The binder covers a surface of an HNH nuclease domain-containing protein from Streptomyces that is made mostly of loops, with small contributions from helices and a strand. It is a nanobody, and it meets this surface with its three CDR loops and part of its framework. All structures and outcomes here are computational predictions, and the estimated effects on binding have not been tested by experiment.

Target sequence: MARKVKELEGDQCQICGTALRYLNRPYSEAAHIRGLGRPHHGPDELQNLLCLCANCHVLFDGLEIYVAPDGLVRGTRGSREPRPLRRDPRHPMDEAHLGYHRNLCNLNARKPAAD

Starting nanobody: EVQLQESGGGLVQAGGSLRLSCAASGRTSSINSVGWFRQAPGKEREFVAEIDLSRGSTYYADSVKGRFTISRDNAKNTVYLQMNSLKPEDTAVYYCAAMGDGPIDYAYWGQGTQVTVSS

Structure prediction before any mutation:
Amino acid sequence: MARKVKELEGDQCQICGTALRYLNRPYSEAAHIRGLGRPHHGPDELQNLLCLCANCHVLFDGLEIYVAPDGLVRGTRGSREPRPLRRDPRHPMDEAHLGYHRNLCNLNARKPAAD
Amino acid sequence: EVQLQESGGGLVQAGGSLRLSCAASGRTSSINSVGWFRQAPGKEREFVAEIDLSRGSTYYADSVKGRFTISRDNAKNTVYLQMNSLKPEDTAVYYCAAMGDGPIDYAYWGQGTQVTVSS
Repeated sequence: MARKVKELEGDQCQICGTALRYLNRPYSEAAHIRGLGRPHHGPDELQNLLCLCANCHVLFDGLEIYVAPDGLVRGTRGSREPRPLRRDPRHPMDEAHLGYHRNLCNLNARKPAAD
Repeated sequence: EVQLQESGGGLVQAGGSLRLSCAASGRTSSINSVGWFRQAPGKEREFVAEIDLSRGSTYYADSVKGRFTISRDNAKNTVYLQMNSLKPEDTAVYYCAAMGDGPIDYAYWGQGTQVTVSS
């Protein structure tokens, strides 16, 4: 599934649009929307994957950004300009997984910032 | 470094049309997308439209779908926003913004152009 999502999205980051090259080849990362295994039990399926650059992958897994129901990517703590999620029409995506991740972001936003 | 300059704003009657331009200069090969945002007095800045410069894919806020069209002229390093069927609610300062490789956020912003739609 990881290879398939990268092929569908042409190795272009679905959040920032970066089309990185590494060792003269396209480079991207397959990010699980709802994490596999415990405690999240996300499925290993195309509907649970994004194609991201390393920077956006770190932010997404770190719960710093999320996909809103209107298709815009927003910052969890509200400081980022919203932007569209890029998506090939052939890439199936499941709102249940996006909603799961978004709920984790909401819970993360309640944590106090370390000084 | 990239500089962006908006133009084409003005006063227009409801139902009318305007075309905004966003001219880019400097290291323009480093930008991968250009978007339009707008801000009305007392409101937060909101997303309007974006074009991916590598693939030509376009994205629109629900409030402007079917009325606005974003396009580009690569030879002129210019992105356009064609605004049709304008409503008083479209009154705002319109900003273009560009993303380059790197940070997730828009790195470059224009100074804005006023669009006023009279009833």

Residues are numbered sequentially along each chain, not by an antibody scheme. The covered surface runs mainly from Glu9 to Cys16 and from Arg80 to Arg86 of the target. Each mutant carries one edit to the nanobody and is compared with the running best, which at first is the starting design.

What does Y106F, in CDR3, do to the interface? The modelled interface deteriorates, and the edit is dropped. The binder's Tyr106 rests against the target's Glu81 and Arg83, whereas phenylalanine keeps only Arg83. Nearby, the binder's Pro103 gains contact with the target's Asn55, while its Ile104 leaves the target's Leu59. Only a hydroxyl is removed, which suggests that this polar tip helps seat the ring among charged neighbours.

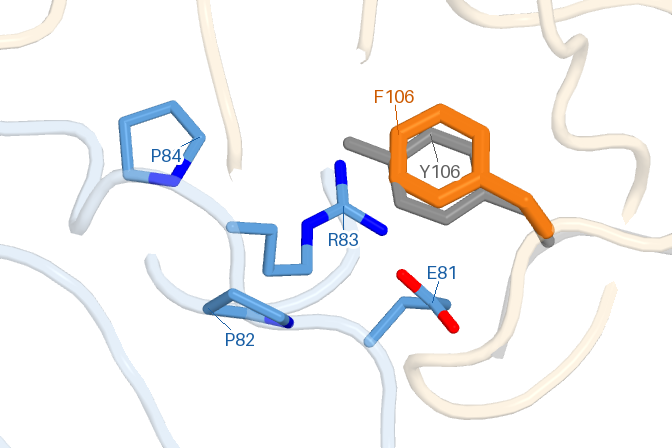
Y106F is shown with the target's Glu81, Pro82, Arg83 and Pro84, with the old side chain in gray, the new one in orange and the target's residues in blue. Each close-up shows one of several predicted models, with close polar atoms joined by dashes; some don't hold up in repeat predictions, and the text doesn't count them.

How does D101S, also in CDR3, fare? The modelled interface is essentially unchanged, so the starting design stays. The binder's Asp101 only grazes the target's Thr18, and serine makes no lasting contact. The acid appears to contribute little here.

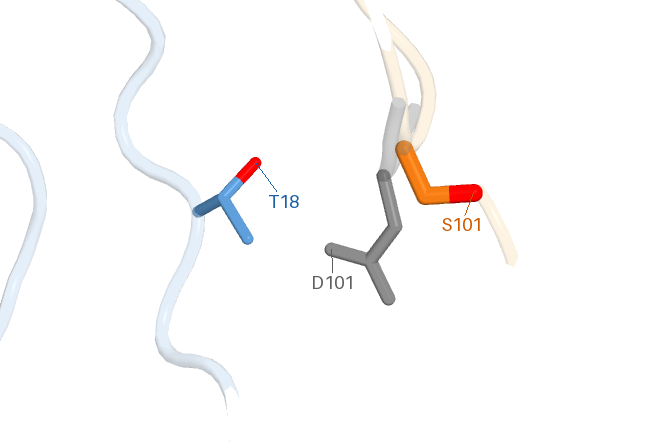
D101S is shown beside the target's Thr18.

What follows from S33D in CDR1? The modelled interface deteriorates sharply, and serine is retained. The binder's Ser33 hydrogen-bonds to the target's Arg86. Aspartate might seem a natural partner for arginine, but the mutant cannot be placed reliably on the target. The binder's Glu50 and Asp52 already pair with Arg86, so there may be little room for a larger group.

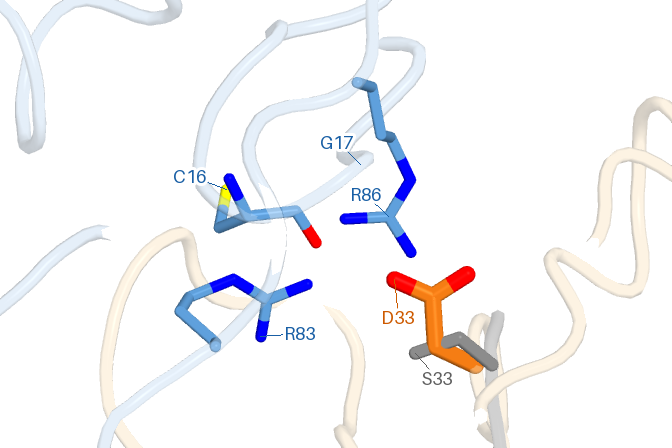
S33D is laid onto the earlier design's pose, near the target's Cys16, Gly17, Arg83 and Arg86.

And S33Q, at the same position? Again the modelled interface deteriorates greatly, and the edit is discarded. Serine's hydrogen bond to the target's Arg86 gives way to a complex with no dependable arrangement. Glutamine is neutral, so charge alone cannot explain both results, and a need for a small side chain seems more likely.

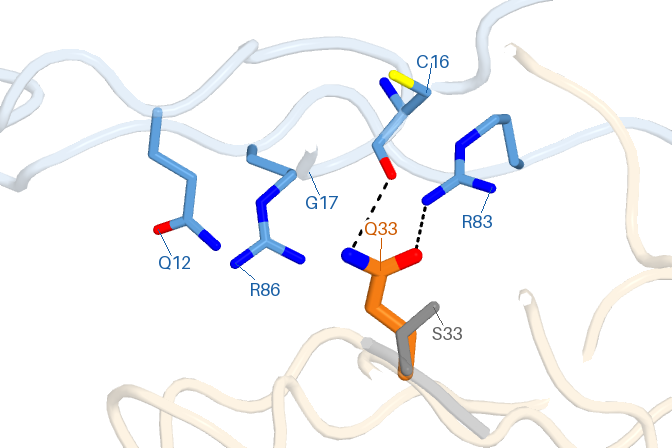
S33Q is shown with the target's Gln12, Cys16, Gly17, Arg83 and Arg86.

What is the effect of D52T in CDR2? It brings a large deterioration in the modelled interface and is not kept. The binder's Asp52 links the main target segments, hydrogen-bonding to Gln12 and forming a salt bridge with Arg86. Threonine has no charge to offer the arginine, which may be why the mutant's position on the target becomes uncertain.

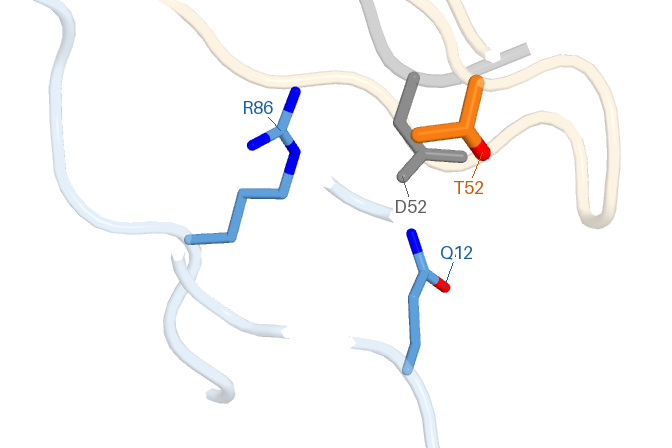
D52T is shown with the target's Gln12 and Arg86.

Where does M99N, in CDR3, lead? The modelled interface improves, and this mutant becomes the running best. The binder's Met99 lies against the target's Cys16 and Arg83, while the shorter asparagine only brushes Arg83. The gains come elsewhere: the binder's Asn32 hydrogen-bonds to the backbone of the target's Gly17, and its Asp101 and Gly102 engage the target's Thr18, by packing and by a backbone hydrogen bond respectively. The binder's Ser33 loses its bond to the target's Arg86. Removing bulk plausibly lets the loops settle closer to the target.

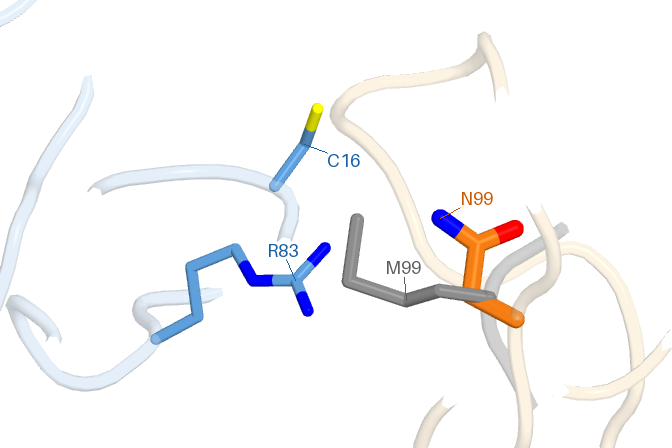
M99N is shown with the target's Cys16 and Arg83.

With Asn99 in place, what does Y106L do? The modelled interface deteriorates markedly, so the binder keeps Tyr106. Leucine touches the target's Glu81 and Arg83, just as tyrosine does. The binder's Ile104 loses the target's Leu59, although its Ser33 and Asn99 gain hydrogen bonds to the target's Arg86 and Cys16 backbone. These shifts do not readily explain so large a setback, but a branched side chain may be a poor substitute for a flat ring with a polar tip.

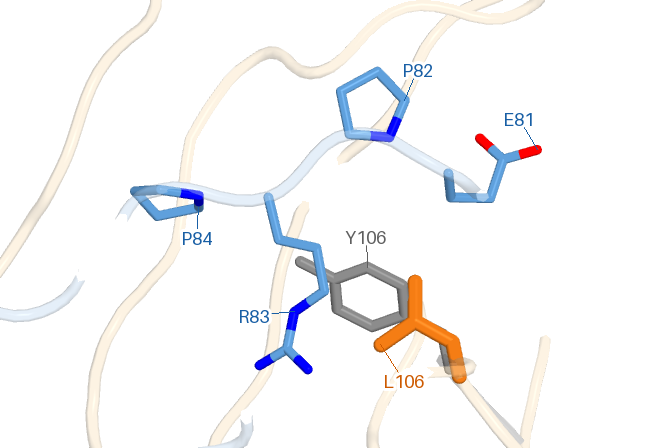
Y106L is shown with the target's Glu81, Pro82, Arg83 and Pro84.

How does the complex respond to S54D in CDR2? The modelled interface deteriorates severely, and the edit is set aside. The binder's Ser54 hydrogen-bonds to the target's Gln12, but with aspartate no trustworthy pose emerges. A negative charge may be unwelcome so near the binder's own Asp52 and the target's backbone oxygens.

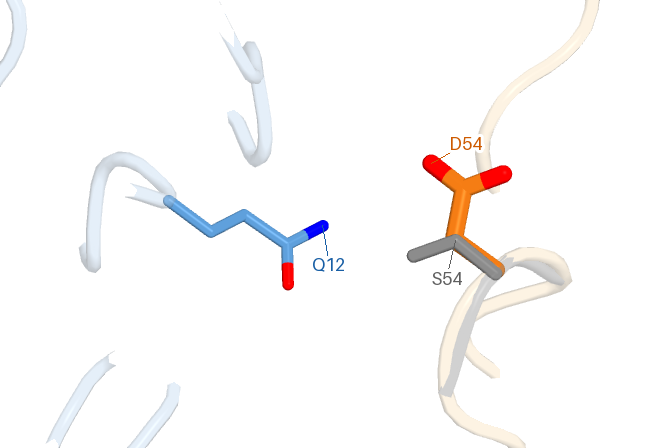
S54D is shown beside the target's Gln12.

What happens with Y106K? A steep deterioration of the modelled interface leaves the running best as it was. Lysine could in principle pair with the target's Glu81, yet it holds no stable contact where tyrosine lay against Glu81 and Arg83. The binder's Ser33 regains the target's Arg86 and its Asn99 packs against the target's Arg83, without making up the loss. Taken together, the substitutions at 106 suggest that both ring and hydroxyl matter.

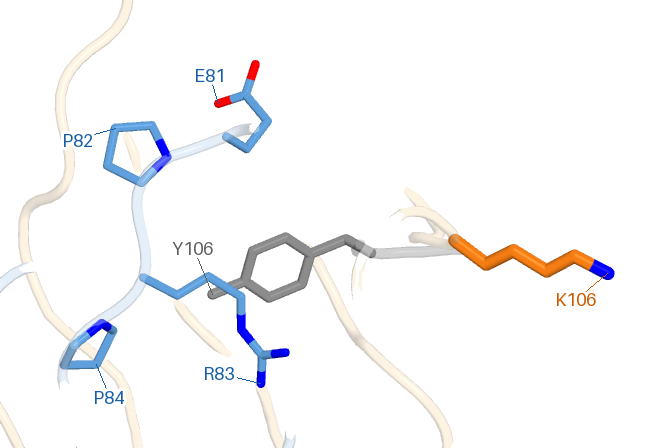
Y106K is shown with the target's Glu81, Pro82, Arg83 and Pro84.

What comes of G102R in CDR3? The modelled interface deteriorates dramatically, and glycine stays. The binder's Gly102 hydrogen-bonds through its backbone to the target's Thr18, whereas the arginine mutant has no reliable placement. Glycine allows close approach and unusual backbone angles, and a long side chain could interfere with either.

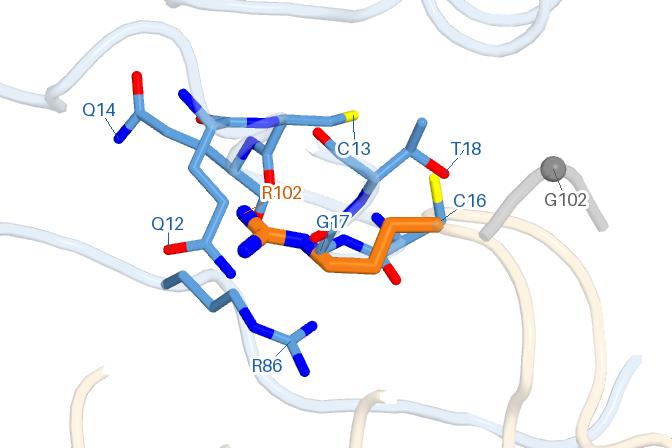
G102R is laid onto the earlier design's pose, near target residues including Cys16, Gly17, Thr18 and Arg86.

Does D101V make a difference? The modelled interface holds about level, and the edit is not adopted. In the running best, the binder's Asp101 packs against the target's Thr18, which valine only skims. The binder's Arg55 gains packing with the target's Gln12, and its Asn99 bonds to the backbone of the target's Cys16. As with serine, position 101 seems able to do without its charge.

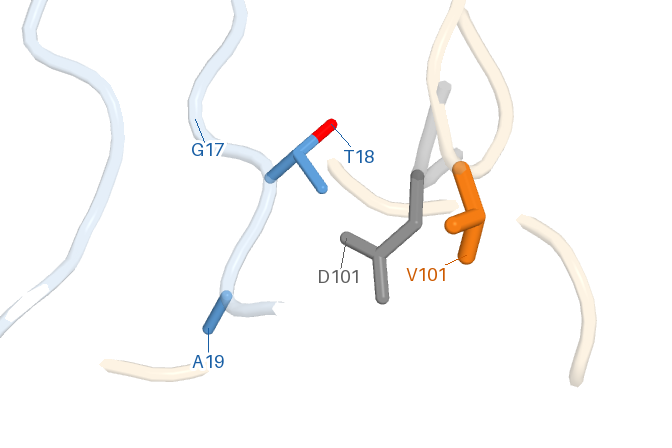
D101V is shown with the target's Gly17, Thr18 and Ala19.

How does S54L turn out? There is no appreciable change in the modelled interface, so the running best stands. Leucine gives up serine's hydrogen bond to the target's Gln12 and lightly touches Gln12 and Ala19. That bond appears dispensable, and the trouble with aspartate probably lay in charge rather than size.

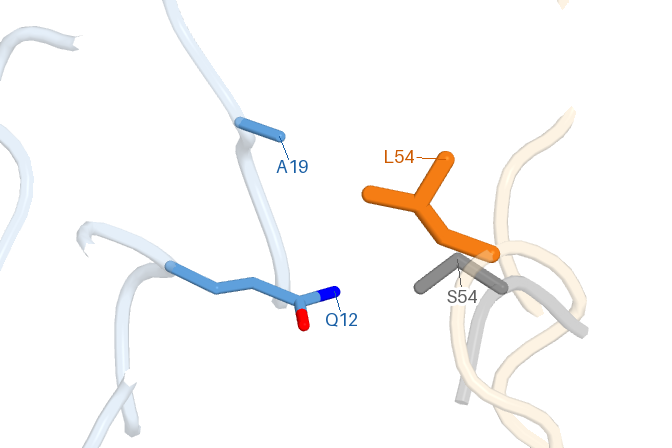
S54L is shown with the target's Gln12 and Ala19.

What about S54R? The modelled interface improves, and Arg54 joins Asn99 in the running best. Instead of serine's bond to the target's Gln12, arginine hydrogen-bonds to the backbone of the target's Gly17 and lies against Ala19. Its length and its hydrogen-bond donors probably let it use a backbone oxygen that serine cannot reach and that neither leucine nor aspartate can satisfy.

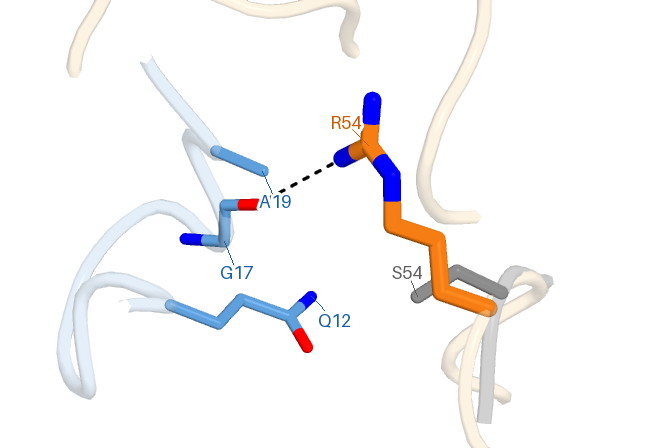
S54R is shown with the target's Gln12, Gly17 and Ala19.

What does D52N do in this background? The modelled interface deteriorates heavily, and the binder keeps Asp52. Asparagine has nearly the same shape, but the hydrogen bond to the target's Gln12 and the salt bridge to Arg86 fade to glancing contact. New contacts from the binder's Asn32, Ser33 and Arg55, to the target's Cys16 backbone, Arg86 and Gln12 respectively, do not compensate. Alongside the threonine result, this points to the negative charge as the key feature.

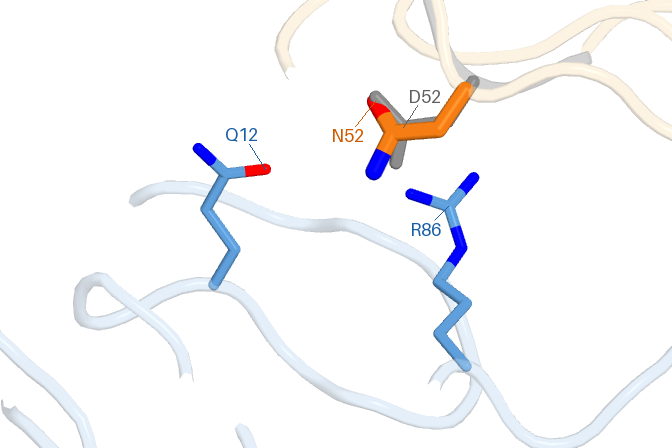
D52N is shown with the target's Gln12 and Arg86.

What is the result of Y59F in CDR2? The modelled interface stays much the same, and the edit is not carried forward. Phenylalanine rests on the target's Pro84 and Arg86, as the binder's Tyr59 does. Elsewhere, the binder's Tyr106 gains packing with the target's Glu81 and a hydrogen bond to Arg83. The hydroxyl at 59, unlike that at 106, seems optional.

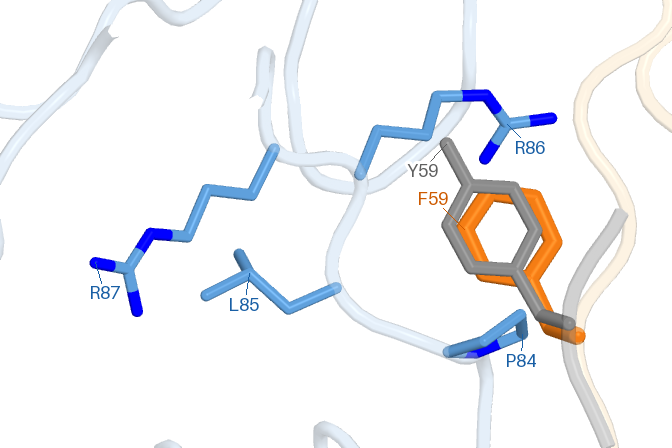
Y59F is shown with the target's Pro84, Leu85, Arg86 and Arg87.

How does P103D, in CDR3, affect the complex? The modelled interface improves, making this mutant the running best. The binder's Pro103 only grazes the target's Cys16, and aspartate is similarly faint against Cys16, Thr18 and Arg83. Around it, the binder's Asn99 gains hydrogen bonds to the target's Cys16 backbone and Arg83, and its Ser33 switches from the target's Arg83 to Arg86. The binder's Ile104 leaves the target's Ile15 and Ile65. The benefit looks indirect, perhaps because the loop is freed from proline's constraint or because an acid suits the arginine-rich surroundings.

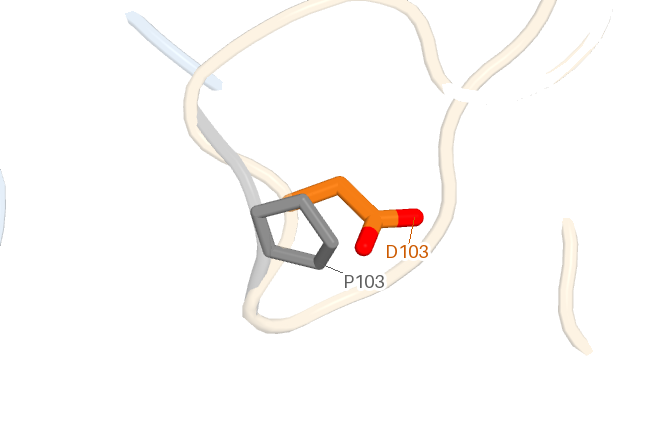
P103D is shown with no target residue close enough to be drawn.

What happens with Y59L? The modelled interface deteriorates substantially, and the binder retains Tyr59. Leucine still meets the target's Pro84 and Arg86, but more distant contacts go: the binder's Phe37 and Arg45 lose the target's Glu81, and its Arg55 loses a hydrogen bond to the backbone of the target's Glu9. Since phenylalanine is tolerated, a flat ring against proline and arginine may help set the angle of the whole nanobody.

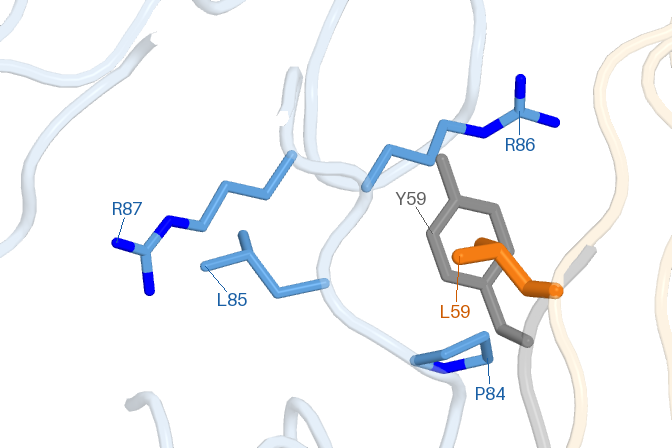
Y59L is shown with the target's Pro84, Leu85, Arg86 and Arg87.

The best design overall carries S54R, M99N and P103D. Its modelled interface is greatly improved over the start and is predicted with confidence.

Final nanobody: EVQLQESGGGLVQAGGSLRLSCAASGRTSSINSVGWFRQAPGKEREFVAEIDLRRGSTYYADSVKGRFTISRDNAKNTVYLQMNSLKPEDTAVYYCAANGDGDIDYAYWGQGTQVTVSS

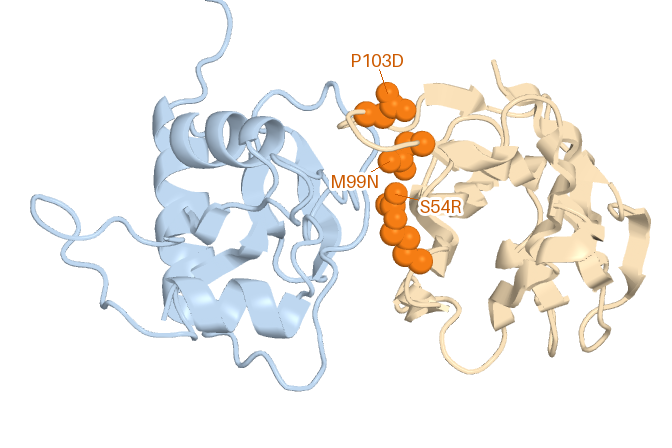
The whole final complex is shown with the target in pale blue, the binder in pale orange and the side chains that differ from the start as orange spheres.

For this target, the predictions favor a binder that meets its arginines with well-placed acids and aromatic rings. The binder's Asp52 should keep its charge beside the target's Arg86 and Gln12. Binder position 59 needs a ring over the target's Pro84 and Arg86, and position 106 does best with tyrosine against the target's Arg83. Other modelled contacts were never varied, so their importance is less certain: the binder's Glu50 with the target's Arg83 and Arg86, its Asp105 with Arg80, its Arg55 with Glu9 and Asp88, its Ile104 with Cys56 and Leu59, and its framework with Glu81, Leu72 and Pro84.

Along the target's loop from Cys16 to Ala19, the predictions favor hydrogen bonds to the backbone, supplied by a long arginine at binder position 54 and a compact asparagine at 99. Aspartate is preferred to proline at 103, while 101 is tolerant. They argue against enlarging the binder's Ser33, putting a bulky residue in place of Gly102, placing an acid at 54, neutralizing Asp52, or giving up the rings at 59 and 106.